# Antibody Fv design against a phage protein

Target phage protein: MTIFETATREKFRYPSTKGQLTTEQLWELPLTAKSGFSLDDVAKAVNAELKAIDTESFVATETNPAKATLETKLEVVKHVIAIRLAEDQAAKAVAAKKLEKEKLIAVLGRKQDAVLENLTEAELLARINNL

Starting Fv: VH: EVQLVQSGGGLVQPGRSLRLSCTASGFTFKYSNMSWVRQAPGKGLEWVGFIGSKAFGGTTEYAASVKGRFTISRDDSKSIAYLQMNSLKTEDTAVYYCTRMELIDAYWGQGTLVTVSS VL: DVVMTQSPLSLPVTPGEPASISCRSSQSLVDSDGYTFLDWYLQKPGQSPQLLIYLVSKLASGVPDRFSGSGSGTDFTLKISRVEAEDVGVYYCMQRGLSNTYTFGPGTKVDIK

Folding the sequences together gives this model.
Amino acid sequence: MTIFETATREKFRYPSTKGQLTTEQLWELPLTAKSGFSLDDVAKAVNAELKAIDTESFVATETNPAKATLETKLEVVKHVIAIRLAEDQAAKAVAAKKLEKEKLIAVLGRKQDAVLENLTEAELLARINNL
Amino acid sequence: EVQLVQSGGGLVQPGRSLRLSCTASGFTFKYSNMSWVRQAPGKGLEWVGFIGSKAFGGTTEYAASVKGRFTISRDDSKSIAYLQMNSLKTEDTAVYYCTRMELIDAYWGQGTLVTVSS
Amino acid sequence: DVVMTQSPLSLPVTPGEPASISCRSSQSLVDSDGYTFLDWYLQKPGQSPQLLIYLVSKLASGVPDRFSGSGSGTDFTLKISRVEAEDVGVYYCMQRGLSNTYTFGPGTKVDIK
Repeated sequence: MTIFETATREKFRYPSTKGQLTTEQLWELPLTAKSGFSLDDVAKAVNAELKAIDTESFVATETNPAKATLETKLEVVKHVIAIRLAEDQAAKAVAAKKLEKEKLIAVLGRKQDAVLENLTEAELLARINNL
Repeated sequence: EVQLVQSGGGLVQPGRSLRLSCTASGFTFKYSNMSWVRQAPGKGLEWVGFIGSKAFGGTTEYAASVKGRFTISRDDSKSIAYLQMNSLKTEDTAVYYCTRMELIDAYWGQGTLVTVSS
Repeated sequence: DVVMTQSPLSLPVTPGEPASISCRSSQSLVDSDGYTFLDWYLQKPGQSPQLLIYLVSKLASGVPDRFSGSGSGTDFTLKISRVEAEDVGVYYCMQRGLSNTYTFGPGTKVDIK
């Protein structure tokens, strides 16, 4: 069972400064924010809660379902962060290629103008008259 | 099902105190920010204050009209939010709502009337 | 302190026709991260308020698409494309993104004329 199937079936909720979030809402958050309303802030809050459980008992047991739930919640948030980082890097790569293409088109245009400027007056008149 | 069941309220004299309770069920109370909103008879909604989840410090904020007189608290083990109202004035007469204001949803209690009259 | 105003304060409507409510804030509601936490609530007669719209323009769960929100900065609008009899009540805008405080507008009473 995938972590998203678990999150959906168990109706996971995530803490935020604006109240509880659904798993779907995680995708709408920014990676970081000055306001404290971000994926990073959600991850920190879930992680802090997980760490607090680890310090409540000196006896580790495999029967702590609250810890397992928090571990899965943190895994979901980390997965969303990883995908969002990858999407941001892909978008930056596309924008960089577009900018380079625009620069090359501008250079081509200047080279084409230079060729026209090297034509003799007769050659220019011939091209005009052939329009 | 999400429920907010309010208790407390009633008639009190000016200068006295009253505590309202809001018992929550059907959601993870400890992750919720809880607000109090009041409505004077025939008037609009007025935000009173809120208490944040402990995950974000459990901070409280209050409207200027009640700051220093009202205190909001929570008991996450019992899923109860409280509004302690001190030094009550006649202008505090209103229906008081507890509300859970999430990003995409809001849930409101049934309202509790507080009448401050000599 | 943020002051919220609404116009009109009373809005008689004819069922089937559009309605529009304006909300203004005393200062920009755009926070340092570009969010605008401006919500709209409806309080039907005898009921607790219910959320209609959050983040300026997003519909809350179960809210019909005849409701829409728009605006930016200090000026916001709620529109009902075709008013129905069940839409009667008082509409409030509310900000919750600035100064760690929440502020309601004064309300707009929508009635059937």

The site centred on the target loop from Arg13 to Leu21, flanked by helical residues such as Gln25 and Glu49 and by a second loop spanning Ala33 to Phe37. The heavy chain covered most of the first loop, and the light chain faced the second.

Binder residues carry H: (heavy) or L: (light), target residues have no prefix, and numbering is sequential along each chain. All structures and binding outcomes here were computed, not measured.

## CDR-H3 and neighbouring loops

Design 1 changed H:glutamate 102 to asparagine, H:leucine 103 to tyrosine and L:phenylalanine 37 to methionine. H:Glu102 had touched Gly19 and Gln20, while the other two had contacted Lys18 and Phe37, with H:Leu103 also against Leu21. Predicted binding was greatly improved, and this became the baseline.

H:Asn102 kept its predecessor's hydrogen bond to the Gln20 backbone. H:Tyr103 added packing against Lys18 and Gln25 and a hydrogen bond to Glu28, plausibly because its ring offers more surface and carries a hydroxyl. L:Met37 touched only Lys18. Nearby, L:Asp31 gained a salt bridge to Lys18, and L:Asp33 lost its bonds to the Lys34 and Ser35 backbone. This comparison could not divide credit among the edits.

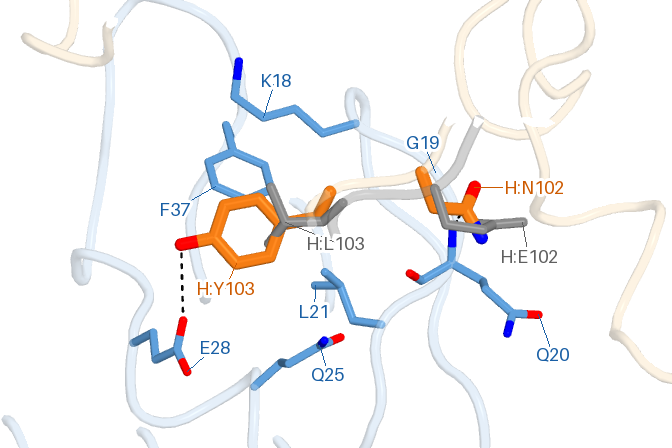
H:Tyr103 and H:Asn102 near Lys18, Gln20, Glu28 and Phe37, with old side chains gray, new ones orange and target residues blue. Each close-up shows one of several predicted models, with close polar atoms joined by dashes; the description keeps to bonds found in a majority of the models.

Design 2 changed H:tyrosine 31 to arginine, H:asparagine 33 to aspartate and L:serine 32 to tyrosine. H:Tyr31 had rested on Arg13, Tyr14, Pro15, Gln20 and Glu49, H:Asn33 had bonded to the Thr17 backbone, and L:Ser32 had grazed Ser35. Carrying these edits, the binder was predicted to attach far less firmly. No reliable pose emerged, though losing the well-packed H:Tyr31 ring was one possible cause.

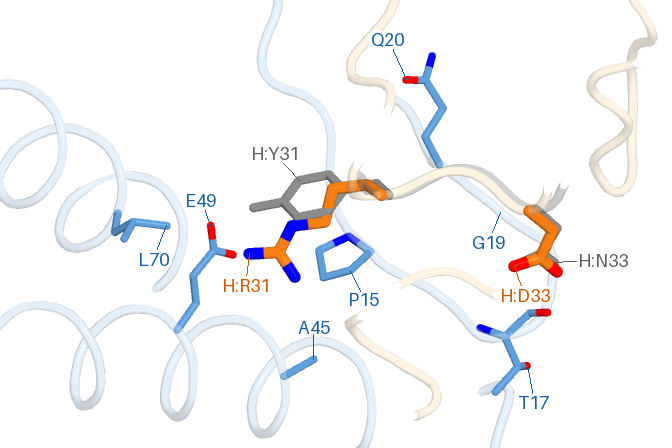
H:Arg31 and H:Asp33 overlaid on the earlier pose, near Pro15, Thr17, Gln20 and Glu49.

Design 3 changed H:asparagine 102 to glutamine, where the old residue had lain against Gly19 and Gln20. For predicted binding, the edit was very harmful. The complex could not be modelled with confidence. Glutamine keeps the amide but adds a methylene, so reach may matter this close to the target backbone.

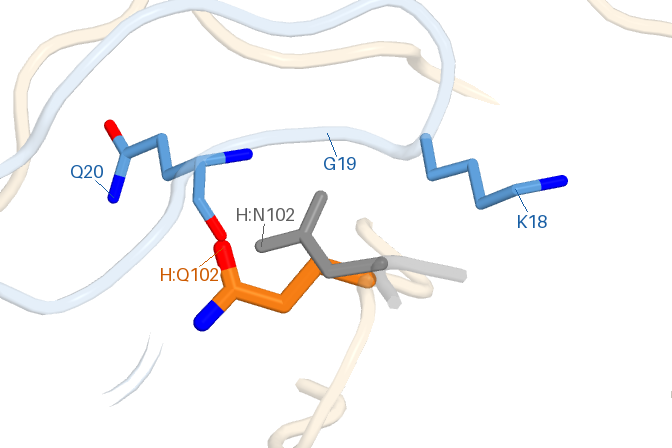
H:asparagine 102 to glutamine, beside Lys18, Gly19 and Gln20.

Design 4 changed H:asparagine 102 to glutamate, restoring the starting residue at that same contact. The variant lost predicted affinity. Glutamate kept the Gly19 contact and backbone hydrogen bond but no longer packed against Gln20. A short, neutral side chain apparently fitted best, although the contacts did not explain why glutamate fared less badly than glutamine.

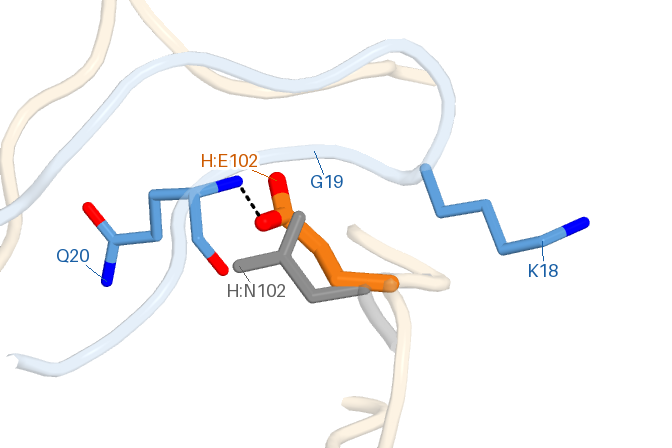
H:asparagine 102 to glutamate, beside Lys18, Gly19 and Gln20.

## CDR-H1, CDR-H2 and CDR-L1

Design 5 changed H:tyrosine 31 to serine. Besides covering Arg13 to Pro15 and Gln20, the tyrosine had hydrogen-bonded to Glu49. The variant looked like a far worse binder than the baseline in the prediction. Its placement was uncertain, but serine's hydroxyl alone probably could not replace the ring's breadth and reach.

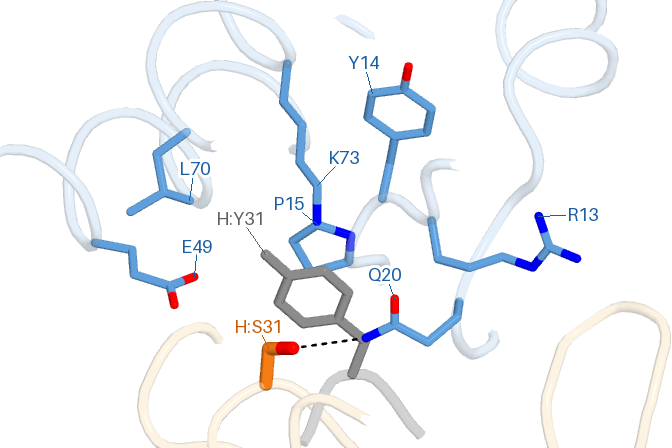
H:tyrosine 31 to serine, among Arg13, Tyr14, Pro15, Gln20 and Glu49.

Design 6 changed H:serine 32 to leucine, L:serine 32 to glutamate and L:tyrosine 35 to phenylalanine. H:Ser32 had brushed Gly19 and Gln20, L:Ser32 had grazed Ser35, and L:Tyr35 had leaned on Phe37. Modelled binding was severely impaired. With no dependable pose, crowding by leucine, the added charge and the missing hydroxyl all remained possible causes.

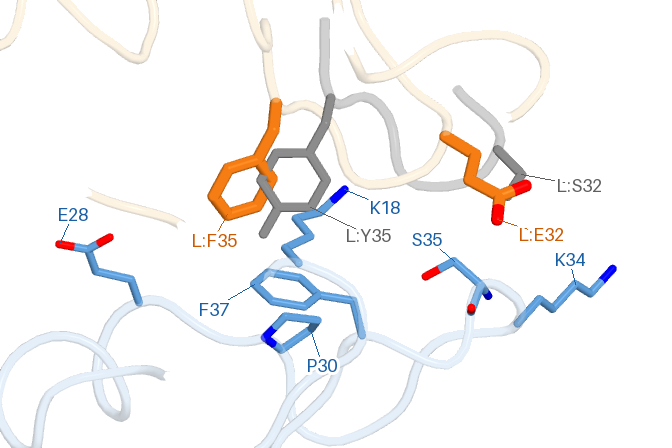
The edits to L:Phe35 and L:Glu32, near Pro30, Lys34, Ser35 and Phe37.

Design 7 changed H:alanine 55 to proline, H:asparagine 102 to phenylalanine and L:aspartate 33 to glutamate. The alanine had skimmed Pro15 and Ala45, the asparagine had bonded to the Gln20 backbone, and the aspartate to Ser35. With these edits, the binder was expected to hold much less firmly. No clear pose resulted. Phenylalanine is bulky and its side chain cannot make asparagine's hydrogen bond, but the other edits may also have contributed.

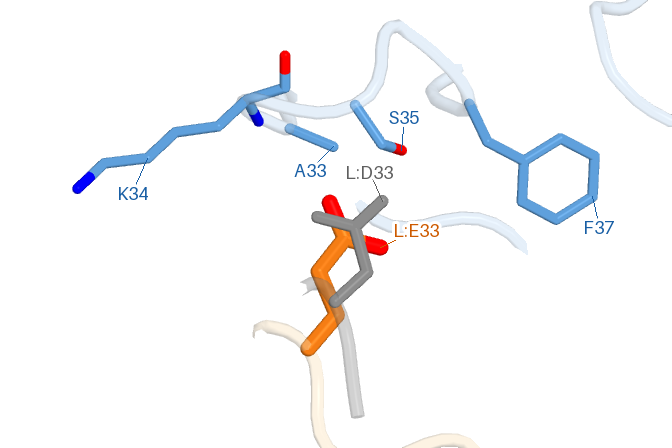
L:aspartate 33 to glutamate, overlaid on the earlier pose beside Ala33, Lys34, Ser35 and Phe37.

Design 8 changed H:threonine 28 to arginine, H:alanine 55 to valine and L:serine 32 to isoleucine. The threonine's backbone had bonded to Gln20, while the alanine had lightly touched Pro15 and Ala45, and the serine Ser35. The combination was very harmful to computed binding. It gave no trustworthy structure, so repulsion between the new arginine and nearby Arg13 or Lys73 was only a guess.

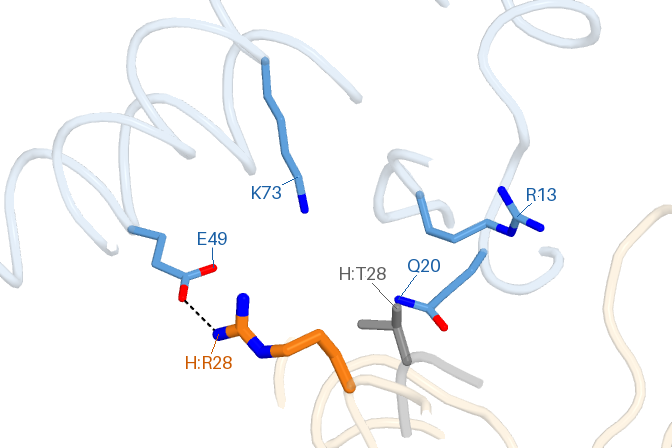
H:threonine 28 to arginine, near Arg13, Gln20, Glu49 and Lys73.

## CDR-L3 and CDR-H3

Design 9, still built on design 1, changed L:leucine 98 to aspartate. The leucine had made no consistent target contact. The variant gained predicted affinity and became the baseline.

L:Asp98 only grazed Ser35, but L:Asp33 recovered its bonds to the Lys34 and Ser35 backbone, and H:Thr28 gained a hydrogen bond to Gln20. H:Asn102 stopped packing against Gln20, and H:Tyr103 against Gln25. The benefit may have been indirect, through a small shift in how the light chain sat.

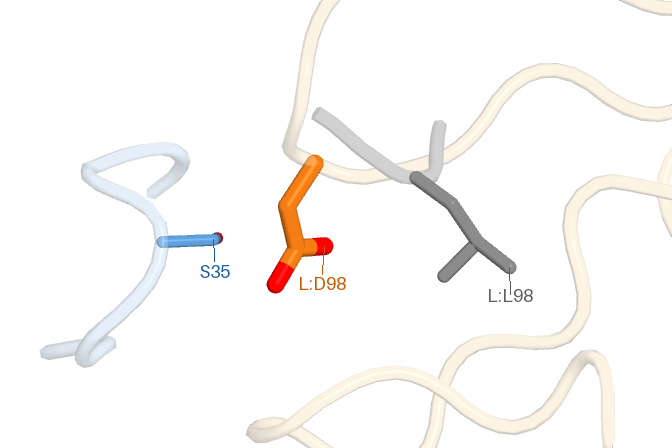
L:leucine 98 to aspartate beside Ser35, with the old binder overlaid on the new pose.

Design 10 changed H:isoleucine 104 to tyrosine, at a position that had only just reached Gln25. As modelled, it looked like neither a better nor a worse binder than the baseline, and it was not kept. The ring settled against Gln25, but H:Tyr103 lost its Leu21 packing and Glu28 hydrogen bond, so gain and loss may have cancelled.

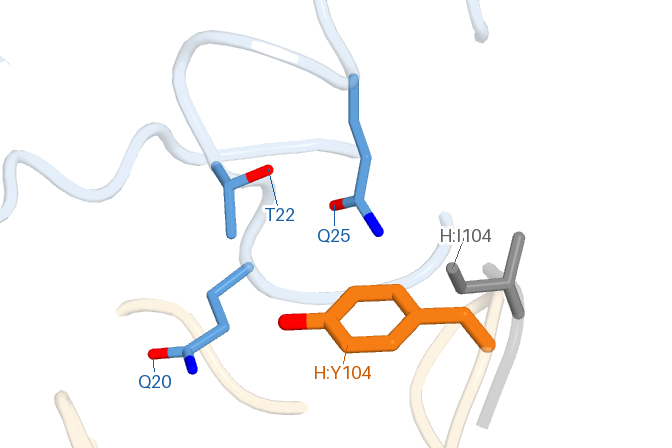
H:isoleucine 104 to tyrosine, near Gln20, Thr22 and Gln25.

Design 11 changed H:tyrosine 103 to asparagine. The tyrosine had nestled among Lys18, Leu21 and Phe37 while bonding to Glu28. Predicted binding was greatly impaired. No pose could be assigned reliably, but a small polar side chain would probably leave the hydrophobic surface of Leu21 and Phe37 uncovered.

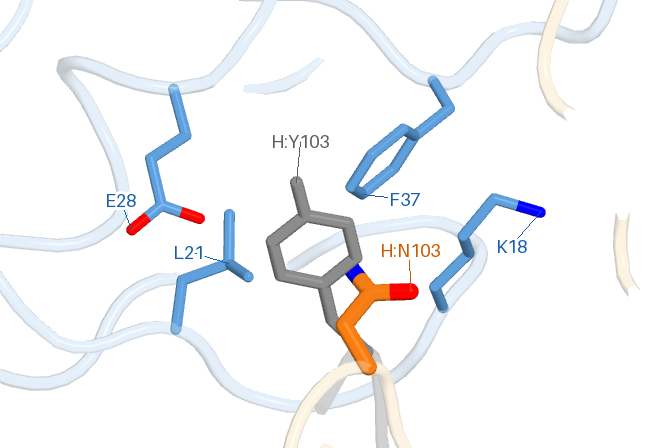
H:tyrosine 103 to asparagine, overlaid on the earlier pose among Lys18, Leu21, Glu28 and Phe37.

## Around Lys18 and the Ala33 to Phe37 loop

Design 12 changed L:methionine 37 to tryptophan, where the old residue had touched only Lys18. Carrying tryptophan, the binder was predicted to attach more firmly, and it became the baseline. L:Trp37 reached both Lys18 and Phe37, as the starting phenylalanine had, while H:Tyr103 traded packing against Lys18 for Gln25. A broad aromatic face likely spanned the lysine's aliphatic stem and the target ring better than methionine did.

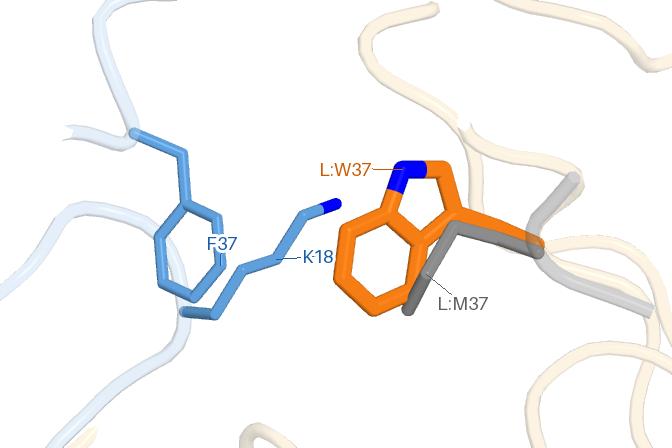
L:methionine 37 to tryptophan, beside Lys18 and Phe37.

Design 13 changed L:aspartate 31 to threonine. In this baseline, the aspartate had merely brushed Ser35. For predicted binding, the edit was inconsequential, and it was left out. Threonine made no lasting contact, suggesting that the charge was dispensable. New packing of H:Ala55 against Pro15 and a bond from L:Ser32 to the Lys34 backbone brought no net gain.

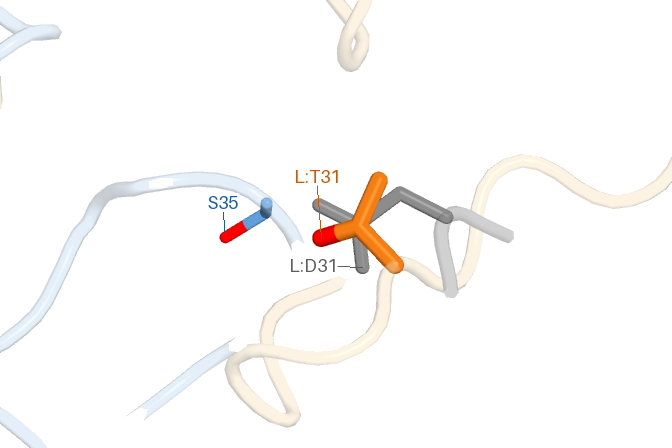
L:aspartate 31 to threonine, near Ser35.

Design 14 changed H:tyrosine 103 to arginine. The ring had lain against Leu21, Gln25, Glu28 and Phe37. The variant lost much of its predicted affinity. Its pose was unresolved. Arginine could in principle pair with Glu28, but this result and the asparagine one suggested that hydrophobic packing mattered more.

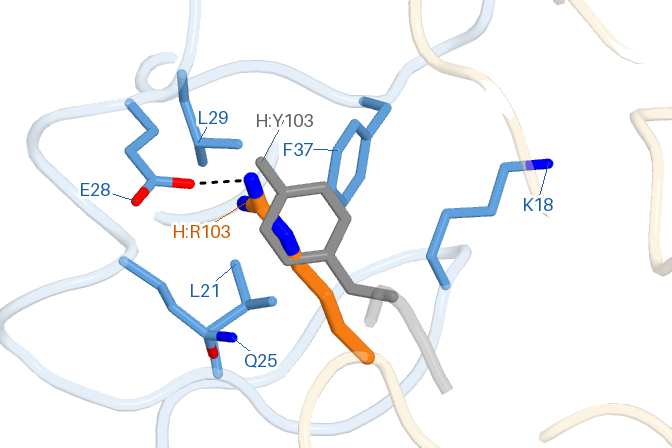
H:tyrosine 103 to arginine, among Leu21, Gln25, Glu28 and Phe37.

Design 15 changed L:arginine 96 to isoleucine. The arginine had hydrogen-bonded to Lys18 through its own backbone. In the prediction, the variant looked no better or worse than the baseline, which stayed in place. Isoleucine only skimmed Lys18, implying that the bond had contributed little.

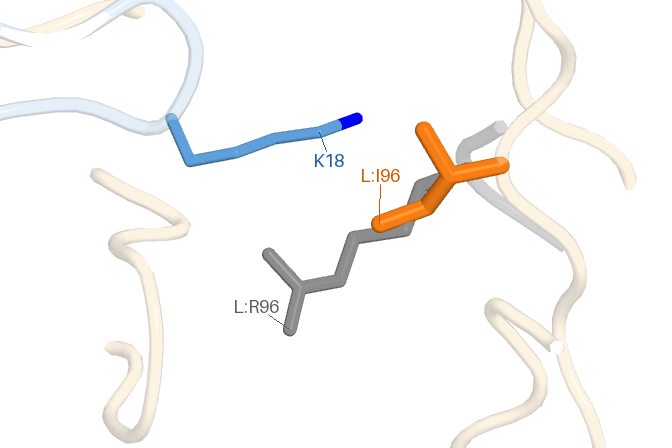
L:arginine 96 to isoleucine, beside Lys18.

Design 16 changed H:phenylalanine 27 to leucine, L:serine 32 to tyrosine and L:aspartate 98 to serine. These had respectively grazed Gln20, rested on Lys34 and brushed Ser35. Computed binding was essentially unchanged, and the edits were not kept. H:Leu27 and L:Tyr32 preserved the old contacts, while L:Ser98 had no steady one. L:Tyr35 gained Pro30 and H:Phe56 lost Asp41, so opposing effects may have balanced.

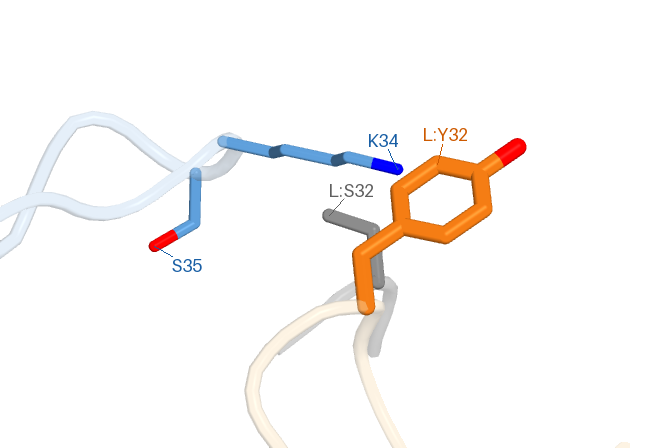
L:serine 32 to tyrosine, beside Lys34 and Ser35.

## The whole interface

Design 12 was the best overall, with far better predicted binding than the start and a confidently modelled interface. It carried H:Asn102, H:Tyr103, L:Trp37 and L:Asp98.

Final Fv: VH: EVQLVQSGGGLVQPGRSLRLSCTASGFTFKYSNMSWVRQAPGKGLEWVGFIGSKAFGGTTEYAASVKGRFTISRDDSKSIAYLQMNSLKTEDTAVYYCTRMNYIDAYWGQGTLVTVSS VL: DVVMTQSPLSLPVTPGEPASISCRSSQSLVDSDGYTWLDWYLQKPGQSPQLLIYLVSKLASGVPDRFSGSGSGTDFTLKISRVEAEDVGVYYCMQRGDSNTYTFGPGTKVDIK

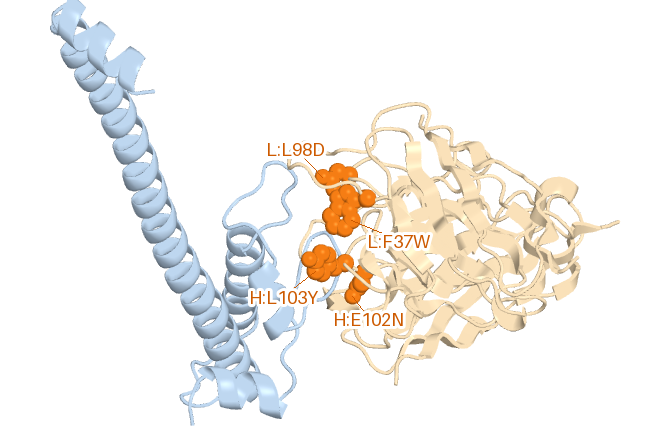
The final complex, with the target pale blue, the binder pale orange and side chains that differ from the start as orange spheres.

The predictions favored aromatic packing around the Arg13 to Leu21 loop, together with hydrogen bonds to its backbone. H:Tyr31 and H:Tyr103 each combined a packed ring with a bond to a glutamate, Glu49 and Glu28 respectively. Short, neutral asparagine was preferred at H:102, tryptophan over methionine at L:37, and aspartate over leucine at L:98. H:Phe56 against Pro15 to Thr17, H:Asn33 bonded to Thr17, H:Lys30 paired with Glu49, and L:Asp33 against Lys34 and Ser35 also supported the modelled interface, though none was edited alone.

The predictions argued against serine at H:31, longer side chains at H:102, and asparagine or arginine at H:103. Single edits at H:104, L:31 and L:96 were tolerated but offered no predicted gain.